# Varying a minibinder against the MSP domain of vesicle-associated protein 2-2

Our target is the MSP domain of vesicle-associated protein 2-2 from Arabidopsis thaliana. The site is a lysine-rich surface of strands and adjoining loops, and we approach it with a helical minibinder of 82 residues.

Target sequence: LLDIQPRTLQFAVDLKKQTSCVVQLTNTTHHYVAFKVKTTSPKKYCVRPNVGVVAPKSTCEFTVIMQAFKEPPPDMVCKDKFLIQSTAVSAETTDEDITASMFSKAEGKHIEENKLRVTLV

Starting binder: LHPLYAALSFTKQQFRDIADSGLSVKAKLRELQDVKEEMEFYLQDQKEEMQKQGVKNAKEIKAMFMRKNEKAYKKYKKIILN

Structure prediction before any mutation:
Amino acid sequence: LLDIQPRTLQFAVDLKKQTSCVVQLTNTTHHYVAFKVKTTSPKKYCVRPNVGVVAPKSTCEFTVIMQAFKEPPPDMVCKDKFLIQSTAVSAETTDEDITASMFSKAEGKHIEENKLRVTLV
Amino acid sequence: LHPLYAALSFTKQQFRDIADSGLSVKAKLRELQDVKEEMEFYLQDQKEEMQKQGVKNAKEIKAMFMRKNEKAYKKYKKIILN
Repeated sequence: LLDIQPRTLQFAVDLKKQTSCVVQLTNTTHHYVAFKVKTTSPKKYCVRPNVGVVAPKSTCEFTVIMQAFKEPPPDMVCKDKFLIQSTAVSAETTDEDITASMFSKAEGKHIEENKLRVTLV
Repeated sequence: LHPLYAALSFTKQQFRDIADSGLSVKAKLRELQDVKEEMEFYLQDQKEEMQKQGVKNAKEIKAMFMRKNEKAYKKYKKIILN
């Protein structure tokens, strides 16, 4: 449904300031596509926006902001992940209409899930 | 298990903050569900990591924390609806 770039998020290690990474979502379909972003580490990251709708043949973005490290990480290894859920929706769907149940497979909906990994630089 | 309890503690704090917020009932319920499901994603990821490390009871550990998460969610949902 969505082409997602990048598939691995790179964050600079910084002890004094937040760092960020932009993710681009390209809808290559003729459908409106809703998305929702989740993280394994909600204390460390702010995702803006974390829900949205991408028009047919259009691109949108979300930004991941990582909190400053309190200490240098000992091995530069980060196991944090992000999940992007996407599903086709009607043209009338707004960001405010997006609910957790829209991404439930229990209603026979086609839900695509994409995991993003993190590297530290 | 300490990271799992720490994550559950943080999730419970998020539930409490939502319930105490000035949001509408509809917005509170939406955010409460979002926090619950983000914890569910974390727990699935932790189960997979435990299985990679050879932990035989990873599924049981996930199920235990899934039940704890659901209990906390229902508690705050009742508070919001009351």

Every structure and binding effect here comes from computation rather than experiment. Each step is compared with the current lead, initially the starting binder.

## Glutamine 33 to phenylalanine

We begin on the binder's second helix, where Gln33 rests against target Ala100. Changing it to phenylalanine is predicted to be severely damaging, so glutamine stays. No reliable binding arrangement emerges; perhaps the ring is too bulky here.

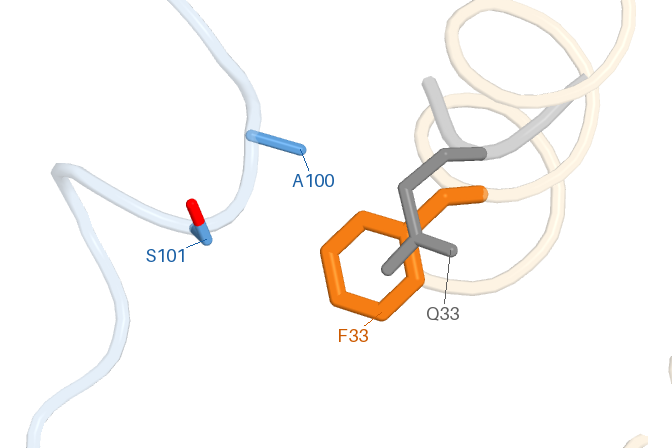
Glutamine 33 to phenylalanine, with the old side chain gray, the new one orange, and target Ala100 and Ser101 blue. Each close-up shows one of several predicted models, with close polar atoms joined by dashes; only those that persist from model to model count as bonds in the text.

## Phenylalanine 10 to glutamate, glutamine 14 to methionine

On the binder's first helix, Phe10 touches target Pro42 and Lys43, while Gln14 only grazes that proline. Together, the changes are predicted to be advantageous, and both enter the current lead. Glu10 lies against the lysine, and Met14 covers both target residues. Plausibly the acid suits the positive charge while methionine supplies nonpolar contact, though we cannot divide the credit.

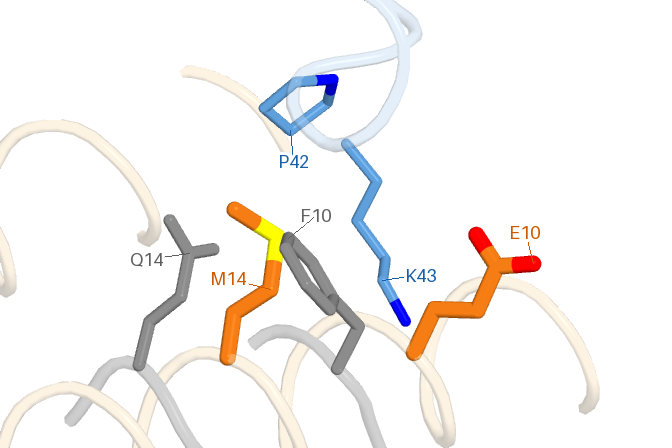
Phenylalanine 10 to glutamate and glutamine 14 to methionine, beside target Pro42 and Lys43.

## Glutamate 10 to glutamine, tyrosine 42 to threonine

Binder Glu10 meets target Lys43, and binder Tyr42 leans on target Thr40. This step is predicted to be very damaging, and we keep neither change. The binder has no dependable placement, which could reflect the lost charge, the lost ring, or both.

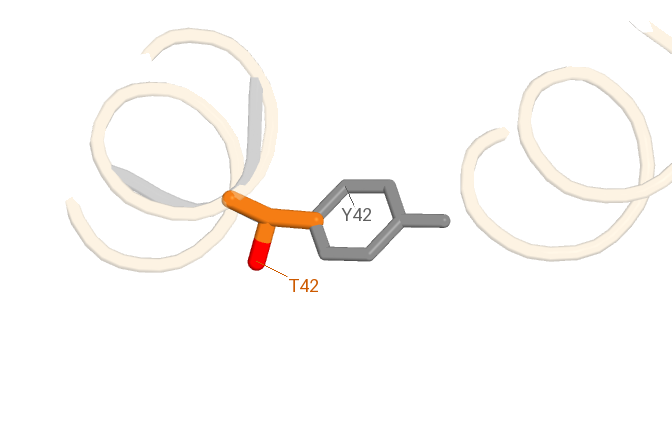
Tyrosine 42 to threonine, with the old binder laid onto the new pose.

## Threonine 11 to isoleucine

Thr11, on the binder's first helix, has no lasting contact with the target. Isoleucine here is predicted to be advantageous and joins the current lead. It reaches target Pro42, whose nonpolar ring probably suits a larger, greasier neighbor.

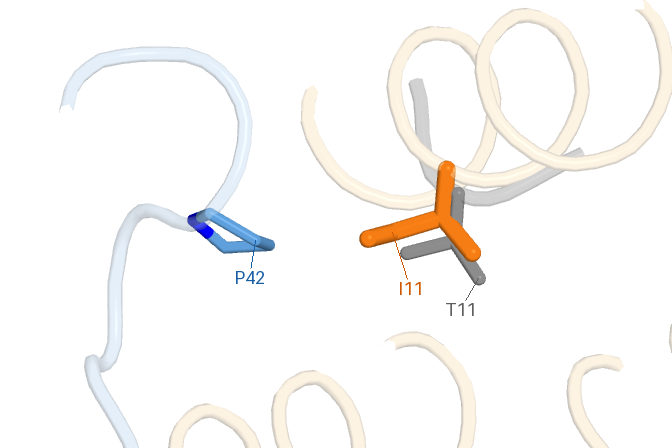
Threonine 11 to isoleucine, beside target Pro42.

## Glutamate 38 to glycine, phenylalanine 41 to tyrosine

Now to the middle of the second helix. Binder Glu38 touches target Lys38, Thr39 and Pro42, and hydrogen-bonds to that threonine's backbone. Binder Phe41 nestles among target Lys38, Thr39, Thr40, Lys81, Phe82 and Leu83. Replacing both is predicted to be strongly damaging, so the current lead stands.

Tyrosine keeps the ring's neighbors, but glycine only brushes the target. Binder Asp34 and Glu37 lose their salt bridges to target Lys36 and Lys38, and new contacts from binder Arg30 and Val35 apparently cannot compensate. Glycine may loosen the helix, or tyrosine's hydroxyl may fit poorly.

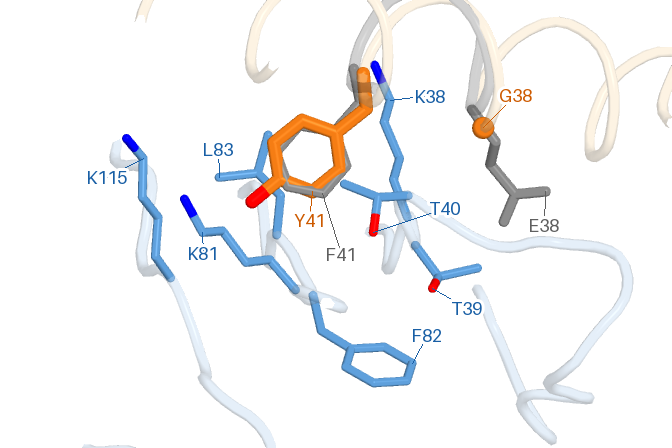
Glutamate 38 to glycine and phenylalanine 41 to tyrosine, among target residues including Lys38, Thr39, Lys81 and Leu83.

## Alanine 6 to asparagine, glutamate 38 to aspartate, tyrosine 42 to phenylalanine

In the binder, Ala6 has no steady partner, Glu38 bonds to the backbone of target Thr39, and Tyr42 touches target Thr40. The trio is predicted to be severely damaging and is dropped. With no trustworthy complex to inspect, we cannot assign blame.

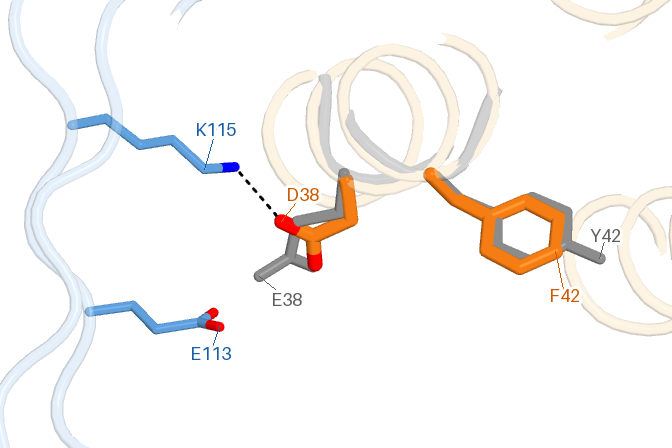
Glutamate 38 to aspartate and tyrosine 42 to phenylalanine, with the old binder overlaid on the new pose near target Glu113 and Lys115.

## Glutamate 38 to aspartate

This step only shortens binder Glu38, the acid lying against target Lys38, Thr39 and Pro42. That is predicted to be highly damaging, and glutamate remains. No convincing pose appears. In this particular sequence, the shorter reach may make the backbone hydrogen bond harder to form.

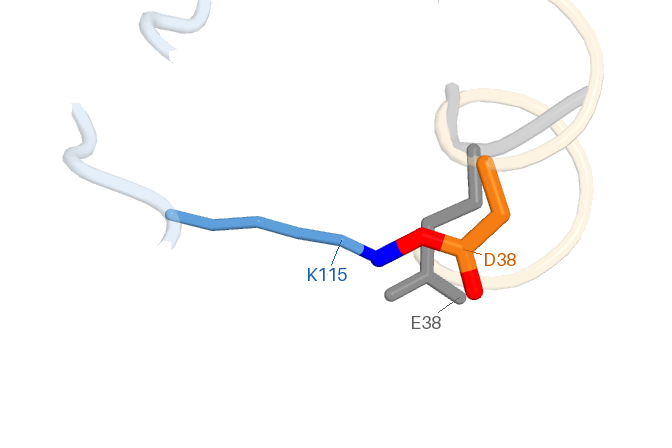
Glutamate 38 to aspartate, with the old binder overlaid on the new pose near target Lys115.

## Serine 9 to histidine, isoleucine 11 to threonine

Binder Ser9 makes no regular contact, while binder Ile11 touches target Pro42. The pair is predicted to be tolerated, about level with the current lead, which we retain. Neither new residue holds the target, but binder Gln13 gains a hydrogen bond to target Lys43, possibly offsetting the lost packing.

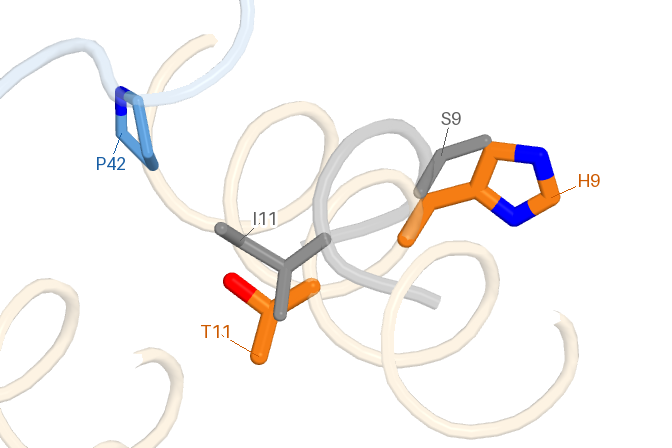
Serine 9 to histidine and isoleucine 11 to threonine, with target Pro42.

## Glutamine 33 to valine, phenylalanine 41 to lysine

Binder Gln33 now just skims target Ala100, and binder Phe41 occupies the patch around target Phe82 and Leu83. These changes are predicted to be very damaging, and neither survives. The binder's position becomes uncertain. I suspect the cost of trading a ring for a positive charge among lysines, although valine may contribute.

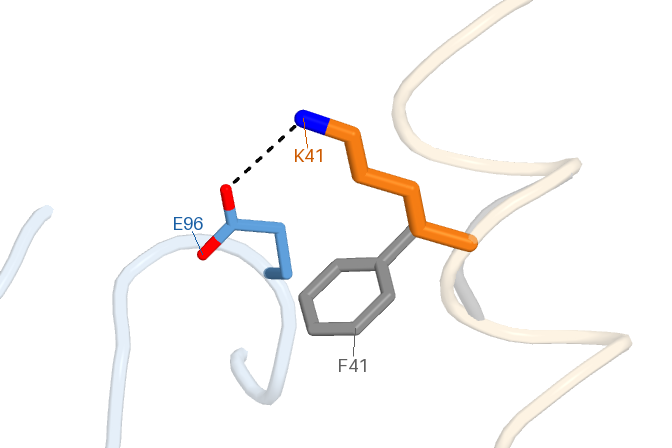
Phenylalanine 41 to lysine, with the old binder overlaid on the new pose near target Glu96.

## Glutamine 13 to glutamate, glutamate 38 to aspartate, lysine 78 to serine

Binder Gln13 and Lys78 lack stable target contacts, while binder Glu38 still bonds to the backbone of target Thr39. The combination is predicted to be slightly advantageous, and all three changes carry forward.

Glu13 forms a salt bridge with target Lys43, binder Glu10 regains contact with that lysine, and Ser78 remains unengaged. Notice that Asp38 keeps glutamate's contacts, hydrogen bond included. Its effect evidently depends on context; perhaps the added salt bridge helps seat the binder.

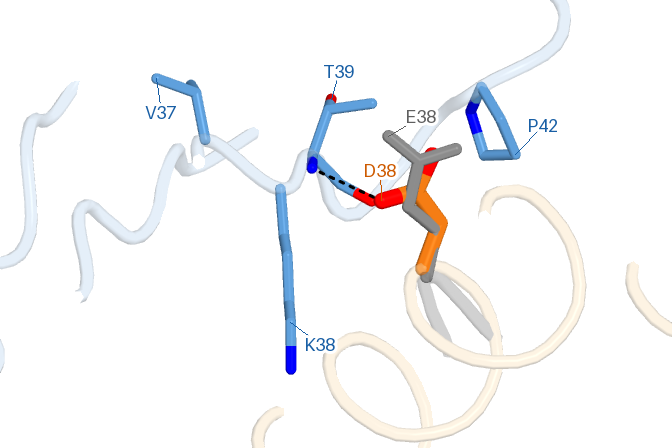
Glutamate 38 to aspartate, beside target Val37, Lys38, Thr39 and Pro42.

## Isoleucine 11 to threonine, arginine 67 to lysine, asparagine 69 to leucine

Binder Ile11 sits on target Pro42; Arg67 and Asn69, on the binder's third helix, have no consistent target partners. This step is predicted to be neutral, leaving the current lead in place. None of the replacements engages the target, and binder Glu10 slips off target Lys43. The contacts do not explain why these losses cost so little.

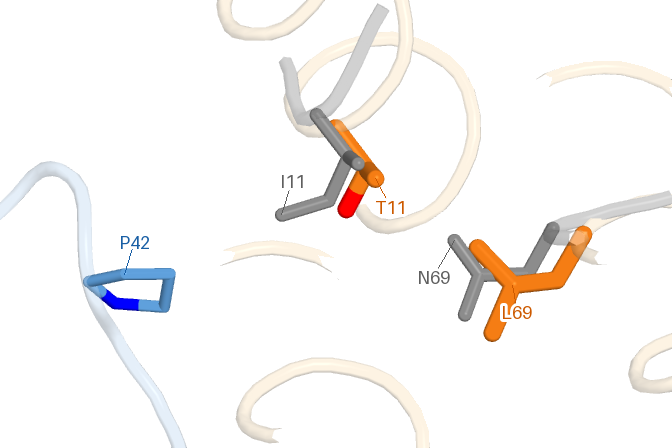
Isoleucine 11 to threonine and asparagine 69 to leucine, with target Pro42.

## Aspartate 38 to asparagine

Binder Asp38 contacts target Lys38, Thr39 and Pro42. Removing its charge is predicted to be tolerated, without gain, so aspartate stays. Asparagine preserves the backbone hydrogen bond and the proline contact, suggesting that these matter more than charge. Elsewhere, binder Lys52 approaches the similarly charged target Arg117.

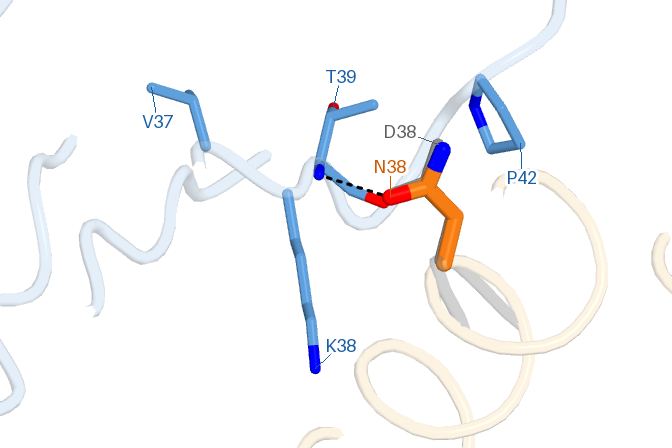
Aspartate 38 to asparagine, beside target Val37, Lys38, Thr39 and Pro42.

## Phenylalanine 41 to glutamine

Binder Phe41 spans the target strands bearing Lys38 and Leu83. Glutamine in its place is predicted to be severely damaging, and we keep the ring. No credible complex results, probably because a flexible polar amide cannot replace that broad nonpolar surface.

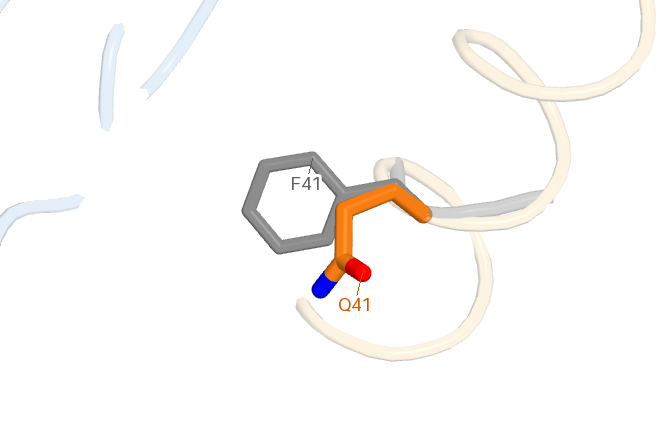
Phenylalanine 41 to glutamine, with the old binder laid onto the new pose.

## Glutamate 10 to tryptophan

Binder Glu10 lies along target Lys43. The change to tryptophan is predicted to be damaging and is set aside. The ring still touches the lysine, so lost charge attraction is a likely cause. Binder Lys52 again nears target Arg117, though that carried no evident penalty before.

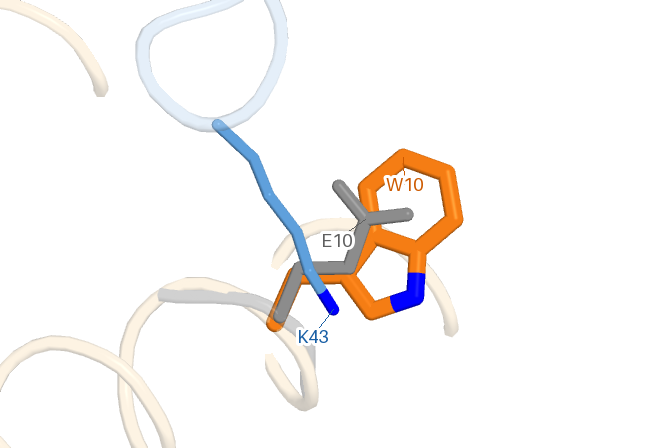
Glutamate 10 to tryptophan, beside target Lys43.

## Glutamate 13 to tyrosine

Binder Glu13 makes a salt bridge with target Lys43. Tyrosine is predicted to be tolerated, making little difference, and the current lead holds. It finds no steady contact, so the bridge appears dispensable and cannot alone explain why binder Asp38 is accommodated.

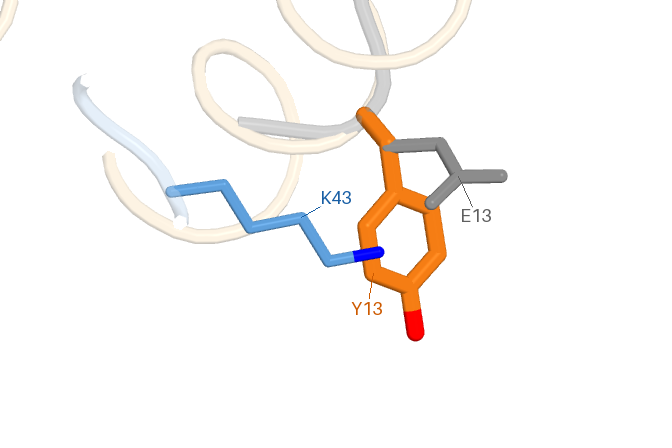
Glutamate 13 to tyrosine, with target Lys43.

## What this target wants from a binder

The best design overall is: LHPLYAALSEIKEMFRDIADSGLSVKAKLRELQDVKEDMEFYLQDQKEEMQKQGVKNAKEIKAMFMRKNEKAYKKYKSIILN

It carries Glu10, Ile11, Glu13, Met14, Asp38 and Ser78. Together these changes are predicted to be strongly advantageous over the start, with a confidently modelled interface.

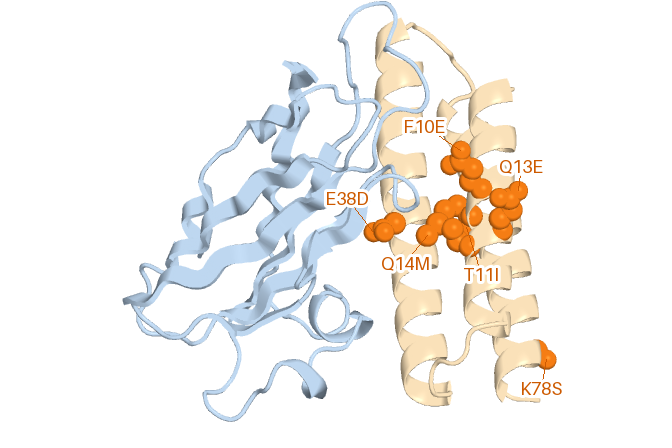
The final complex, with the target pale blue, the binder pale orange, and side chains that differ from the start as orange spheres.

The predictions favor an interface carried by the binder's second helix, with phenylalanine at 41 and a side chain at 38 that hydrogen-bonds to the backbone of target Thr39. Glutamate serves there; aspartate depends on the surrounding sequence, and asparagine can stand in for it. Around this core, binder acids meet target lysines: Asp34 pairs with Lys36, Glu37 with Lys36 and Lys38, Asp45 with Lys81, and Glu48 with Lys115.

On the first helix, the predictions favor an acid at 10 and methionine at 14, facing target Lys43 and Pro42. Isoleucine at 11 helps less consistently, and the acid at 13 is optional. They argue against tryptophan at binder position 10, phenylalanine at 33 and a polar replacement for Phe41. Glycine at 38 and replacements for Tyr42 also look risky, though we see those only alongside other changes.